Nanobody replacements at an interface with MIX23

The target is protein MIX23 from Eumalacostraca, possibly a single domain of it: MSTEDKPQISCDDIGLLLKEMRAIDDKIIYQLNLATPTASFRKEEDPTENCKELFSHLEKTYKDRSTLITNCLDEFRSNVRGLAEKFSTNKDDYILHRKLRSEQSKVRELQSELTIEEIIRQRSLKAFEEKCKLFFKPSVK

The starting nanobody, numbered sequentially along its chain, is: QVQLVESGGALVQPGGSLRLSCAASGFTLRGAFTRWYRQAPGKEREWVAGMEGYFGSTSYEDSVKGRFTISRDDARNTVYLQMNSLKPEDTAVYYCNVITSRSYWGQGTQVTVSS

Structure prediction before any mutation:
């Protein structure tokens, strides 16, 4: 079984993937803002332990997404460095210049996605606090 | 070591049903974004269904809504795709995809819908 990333989900598709993941965020935040989920999802259980588990999930989810985005940023920045080096010795190559500008734009756009991710993370944590404040107050790290 | 193993692919007649399984080891599915993709011969791989890891919210590609159901058994650490009312257009290799800080894929299971 393969345990590595496959070419079908390349960093060129990261924008589309983020849109899919963020659509699910809206469902998660909506569920967190509703009254306590009913018993069939969450059997009678210790509310403190459920809140600890939920917090751990939210932290892991947003950390994993940040790492995914950062990995793609590193790839795009590496591409920019390679193209810039080639362009420095071929300054009349307008195709190469256009490729360089395109990759630089990908870097800027993806970097702005990290700012959006932090906004989403803070929104989710606020909803978490409102649901779980009587049971669990996590340490900020 | 992370492993994803799909199973359950078969040859079925149009209108038939099939249940695919994706068993995970090396991590817990409950915390991960899980998806099913499919790829027909000569075509690009396309998204079919997805499930959020904690609350279990699901989403589906329009052509499979009402026919396919993604579900998860946390005790077996396995995600399923129940496929009903199968059509020849559903013929493809079906792949389990799990996203954490990395994207993981199984090797796929063949589904063939033919009379």
């Amino acid at each position: 079984m393969s345990t590595e990333d496959k070419p079908q989900i390349s960093c060129d598709d990261i924008g589309l993937l983020l849109k899919e993941m963020r659509a699910i965020d809206d469902k998660i935040i909506y569920q967190l803002n509703l009254a306590t989920p009913t018993a069939s999802f969450r059997k009678e259980e210790d509310p403190t332990e459920n809140c600890k588990e939920l917090f751990s999930h939210l932290e892991k989810t947003y950390k994993d997404r940040s790492t995914l985005i950062t990995n793609c940023l590193d790839e795009f920045r590496s591409n920019v460095r390679g193209l810039a080096e080639k362009f420095s010795t071929n300054k009349d190559d307008y195709i190469l210049h256009r490729k360089l500008r395109s990759e630089q734009s990908k870097v800027r756009e993806l970097q702005s996605e990290l700012t959006i991710e932090e906004i989403i993370r803070q929104r989710s944590l606020k909803a978490f606090e409102e649901k779980c404040k009587l049971f669990f107050k996590p340490s900020v790290k | 070591q992370v492993q994803l193993v799909e199973s359950g692919g078969a040859l079925v007649q149009p209108g038939g049903s099939l249940r695919l399984s994706c068993a995970a080891s090396g991590f817990t599915l409950r915390g991960a974004f899980t998806r099913w993709y499919r790829q027909a011969p000569g075509k690009e791989r396309e998204w079919v269904a997805g499930m959020e890891g904690y609350f279990g919210s699901t989403s589906y590609e329009d052509s499979v809504k009402g026919r396919f159901t993604i579900s998860r058994d946390d005790a077996r650490n396995t995600v399923y795709l129940q496929m009903n009312s199968l059509k020849p257009e559903d013929t493809a290799v079906y792949y389990c995809n799990v996203i954490t800080s990395r994207s993981y894929w199984g090797q796929g299971t063949q589904v063939t819908v033919s009379s």

All structures here are modelled rather than measured, so every effect on binding is a prediction.

What happens when the nanobody's CDR2 takes the replacement E52R?

Prediction: The modelled interface deteriorates sharply, and the starting design stays. E52 packed against the target's I24 and I28 and hydrogen-bonded to its H57, whereas the mutant cannot be placed with confidence. Arginine is longer and opposite in charge, so the site may depend on glutamate's shape, its charge or both.

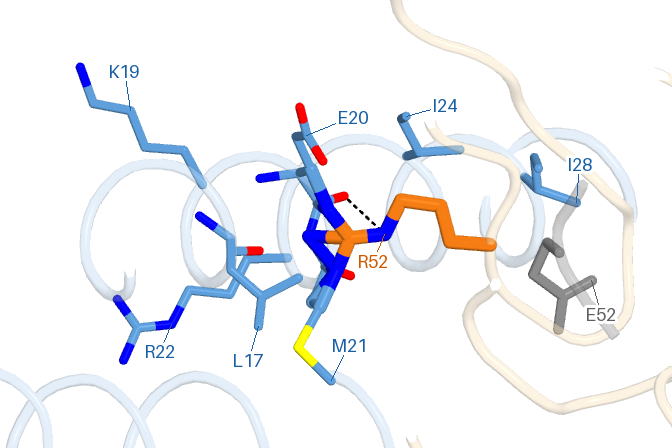
E52R is shown near target E20, M21, I24 and I28, with the old side chain gray, the new one orange and target residues blue. These views use one predicted model apiece and draw its polar contacts as dashes; the discussion ignores those that don't recur across predictions.

How does S101R, in CDR3, compare with the starting design?

Prediction: It underperforms in silico and is dropped. S101 rested against the target's D64 and T67, but with arginine no reliable pose emerges. A positive charge might seem suited to a nearby aspartate, yet there may be too little room for so long a side chain.

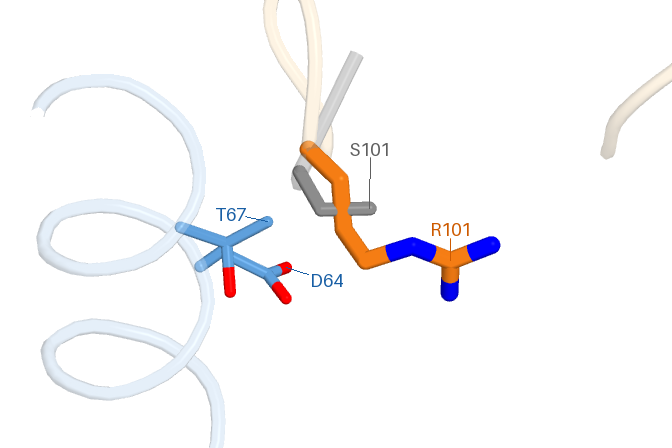
S101R is shown with target D64 and T67.

What does G31D do in CDR1?

Prediction: It is predicted to boost binding, and the mutant becomes the best design so far. Glycine only grazed the target's H57 and T61, and aspartate grazes its K60 instead. Nanobody R30 also loses its salt bridge to target E53. These contacts do not readily explain the gain, though a negative charge near the lysine may help.

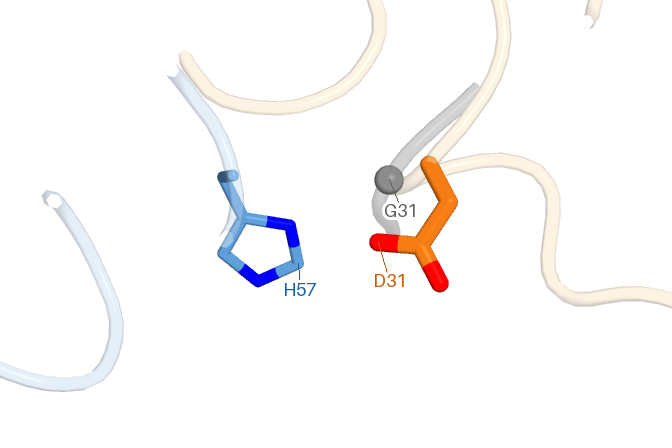
G31D is shown with target H57.

With D31 in place, what comes of T58V in CDR2?

Prediction: The replacement is predicted to be harmless but no improvement, so it is not kept. Threonine and valine both hydrogen-bond to target K27 through the backbone, which may be why the hydroxyl is dispensable. Nanobody R30 regains its salt bridge to target E53, while nanobody R35 stops packing against target E20.

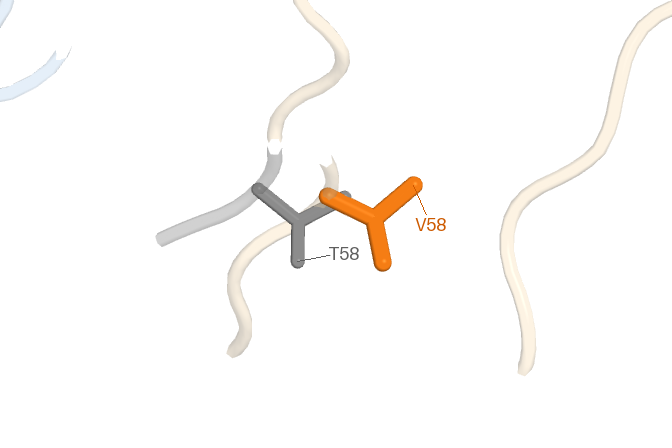
T58V is shown with no target residue close enough to be drawn.

How does Y104F, in CDR3, affect the complex?

Prediction: Modelled binding is about the same, and Y104 stays. Tyrosine had no consistent contact with the target, and phenylalanine merely brushes its D5, so removing the hydroxyl probably costs little. The salt bridge from nanobody R30 to target E53 appears here too, without a net benefit.

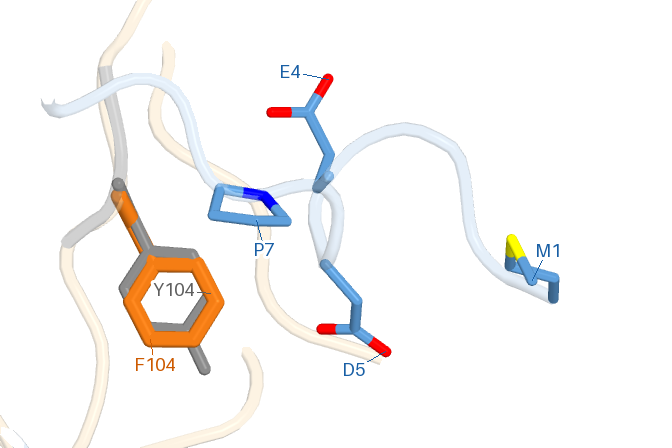
Y104F is shown with target M1, E4, D5 and P7.

What follows from placing an acid in CDR2 with S57D?

Prediction: The mutant performs on a par with the best design so far and is set aside. Serine made only light contact with target K27, while aspartate packs against it and forms a salt bridge. Nanobody F33, however, loses its packing on target E20. That loss may offset the new bridge, or the charge pair may gain little over contact with water.

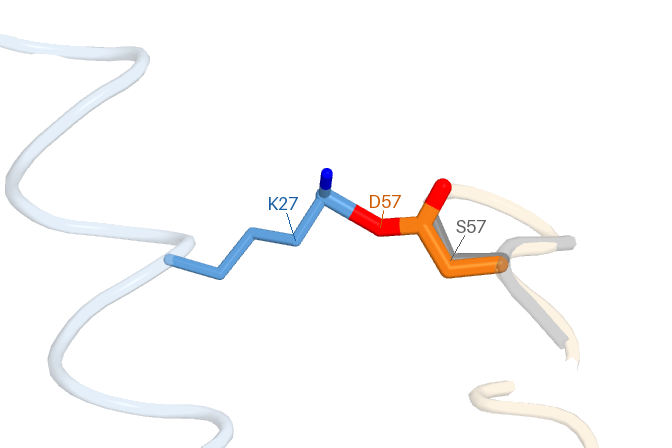
S57D is shown with target K27, the old binder laid onto the new pose.

What is the effect of S101N in CDR3?

Prediction: It is predicted to be neutral and is not carried forward. Asparagine lies against the target's D64 and T67 just as serine did, although nanobody R35 loses its packing on target E20. Taken with the arginine mutant, this suggests that the position suits compact polar side chains.

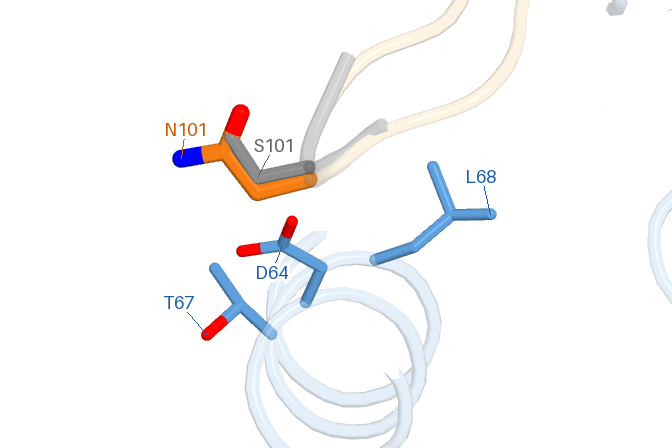
S101N is shown with target D64, T67 and L68.

How does the design respond to E52L in CDR2?

Prediction: The replacement is predicted to destabilize the complex severely and is rejected. In the best design so far, E52 packs on the target's I24 and I28. Leucine might look a natural partner for isoleucines, but the mutant has no dependable pose. Since arginine fares as badly, glutamate probably supplies something beyond nonpolar contact, perhaps through its carboxylate.

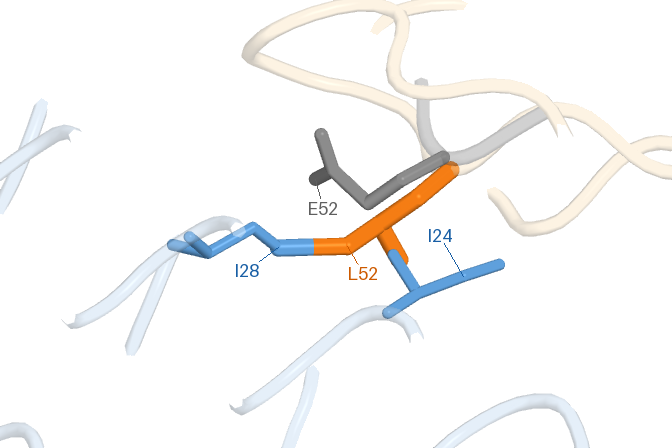
E52L is shown with target I24 and I28.

What does R102Y bring to CDR3?

Prediction: The mutant is roughly level in silico, so R102 remains. Arginine skimmed the target's L68, whereas tyrosine packs against P7 in a target loop, and nanobody R35 no longer packs on target E20. Aromatic rings often sit well on proline, but the exchange brings no net gain. The positive charge appears unnecessary here.

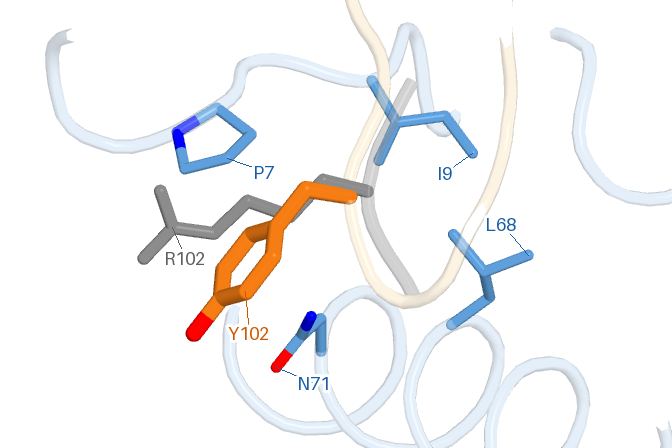
R102Y is shown with target P7, I9, L68 and N71.

What happens with S59A in CDR2?

Prediction: It is predicted to diminish binding and is discarded. Serine had no lasting target contact, while alanine packs on target I24, and nanobody R30 recovers its salt bridge to target E53. The contacts look favorable and do not explain the decline.

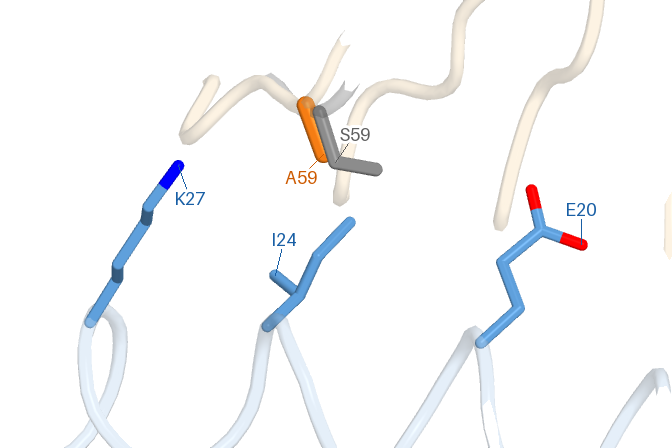
S59A is shown with target E20, I24 and K27.

How does D31Y, in CDR1, compare with the best design so far?

Prediction: The modelled interface deteriorates, and D31 is retained. The aspartate's light touch on target K60 gives way to tyrosine packing on target H57, and nanobody R35 loses its packing on target E20. Aspartate has now outperformed both glycine and tyrosine, which suggests that its charge counts for more than bulk.

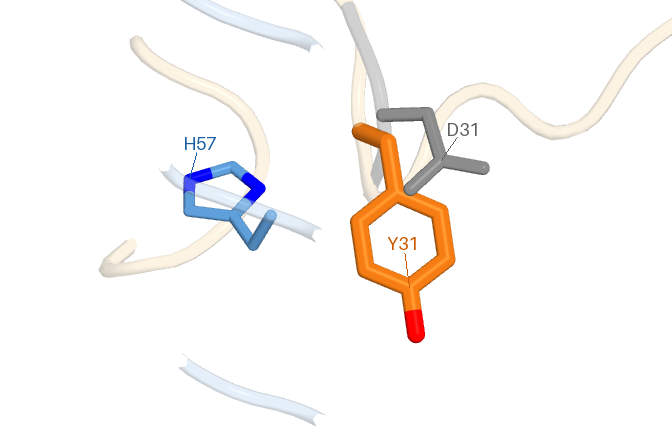
D31Y is shown with target H57.

What does S59R do in CDR2?

Prediction: Computed binding is essentially unchanged, and S59 stays. Arginine packs on target I24, where serine made no regular contact. Alanine reached the same residue and fared worse, so that contact alone seems to offer little. The position may prefer a polar side chain, whether short or long.

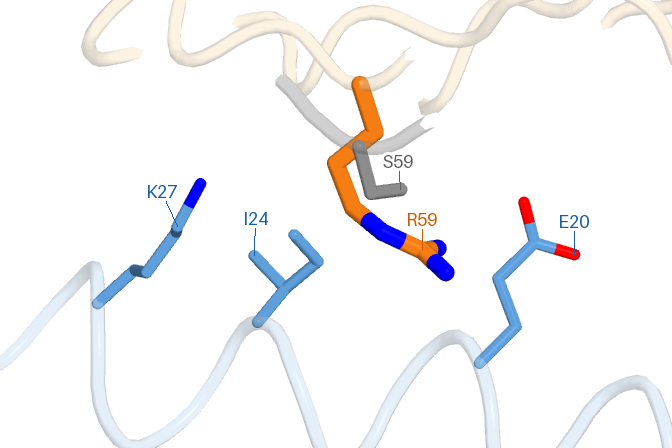
S59R is shown with target E20, I24 and K27.

What results from exchanging one ring for another in CDR1 with F33H?

Prediction: The modelled interface improves, and this mutant is now the best design so far. Phenylalanine packed against the target's E20, M21 and I24. Histidine gives up I24, keeps the other contacts and adds a hydrogen bond to E20. A ring that can both pack and donate a hydrogen bond plausibly suits this partly acidic helix surface. The pose also shifts, with nanobody R35 losing its packing on target E20 and nanobody F55 on target L54, so the bond may not be the whole reason.

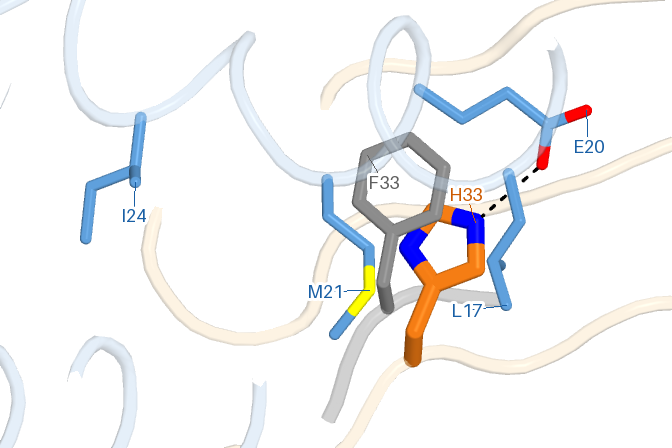
F33H is shown with target L17, E20, M21 and I24.

With D31 and H33 in place, what comes of S57Y in CDR2?

Prediction: It is predicted to stabilize the complex and is carried forward. Serine only brushed the target's A23 and K27, whereas tyrosine packs against both and hydrogen-bonds to its Q31. Nanobody H33 gains packing on target L17, and nanobody F55 trades target I28 for Q31, though framework R45 comes near the like charge of target K6. Aspartate at position 57 was neutral in an earlier background, so covering this helix with a ring and reaching Q31 may matter more than pairing charges.

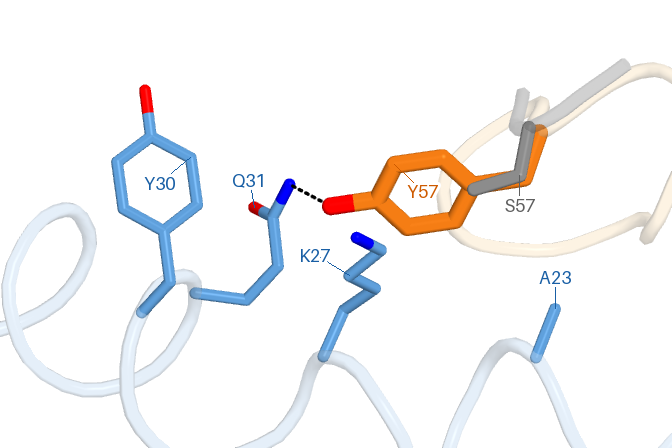
S57Y is shown with target A23, K27, Y30 and Q31.

What is the effect of removing a CDR3 side chain with R102G?

Prediction: The replacement is predicted to be harmful and is not kept. Arginine lightly touched the target's Q8 and L68, and glycine holds no steady contact. Its neighbors suffer too: nanobody I99 loses target L68, and nanobody S101 loses target D64 and T67. As tyrosine was tolerated here, glycine's flexibility may be unsettling the loop.

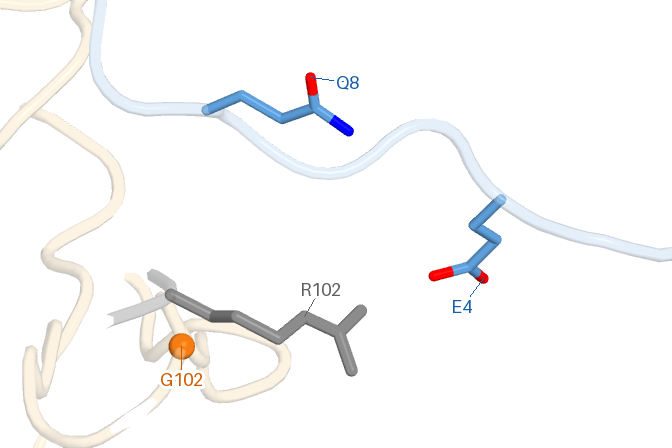
R102G is shown with target E4 and Q8.

The best design overall carries G31D, F33H and S57Y. It far outperforms the starting design in silico, although its modelled interface is only moderately confident.

Its sequence is: QVQLVESGGALVQPGGSLRLSCAASGFTLRDAHTRWYRQAPGKEREWVAGMEGYFGYTSYEDSVKGRFTISRDDARNTVYLQMNSLKPEDTAVYYCNVITSRSYWGQGTQVTVSS

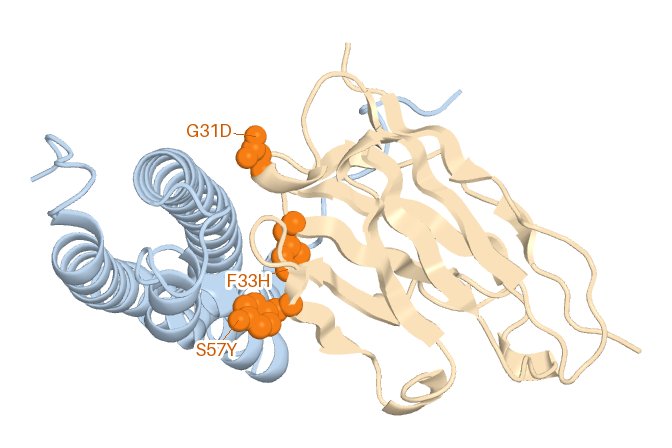
The whole final complex is shown with the target pale blue, the binder pale orange and the side chains that differ from the start as orange spheres.

For this target, the predictions favor a binder that combines packing with well-placed polar groups along the helical stretch from D13 to Q31. On the nanobody, that means histidine at 33 to hydrogen-bond with target E20, glutamate at 52 against target I24, and tyrosine at 57 to cover target A23 and K27 and reach Q31. They also favor aspartate at nanobody position 31 beside target K60, and a compact polar residue at 101 against target D64 and T67.

Other modelled contacts support the interface but were not tested by replacement. Nanobody R35 forms salt bridges with target D13 and E20, nanobody Y54 and F55 pack around target L54, and nanobody I99 meets target L17 and L68. From the framework, Y37 hydrogen-bonds to target D13, W47 packs on target E20, and W105 engages target K6 and P7.

The predictions argue most strongly against arginine or leucine at nanobody position 52, and also against arginine at 101, tyrosine at 31, alanine at 59 and glycine at 102. Conservative replacements at 58 and 104 make little computed difference. An added contact or salt bridge is not enough in itself, so each replacement is best judged by how the whole modelled complex responds.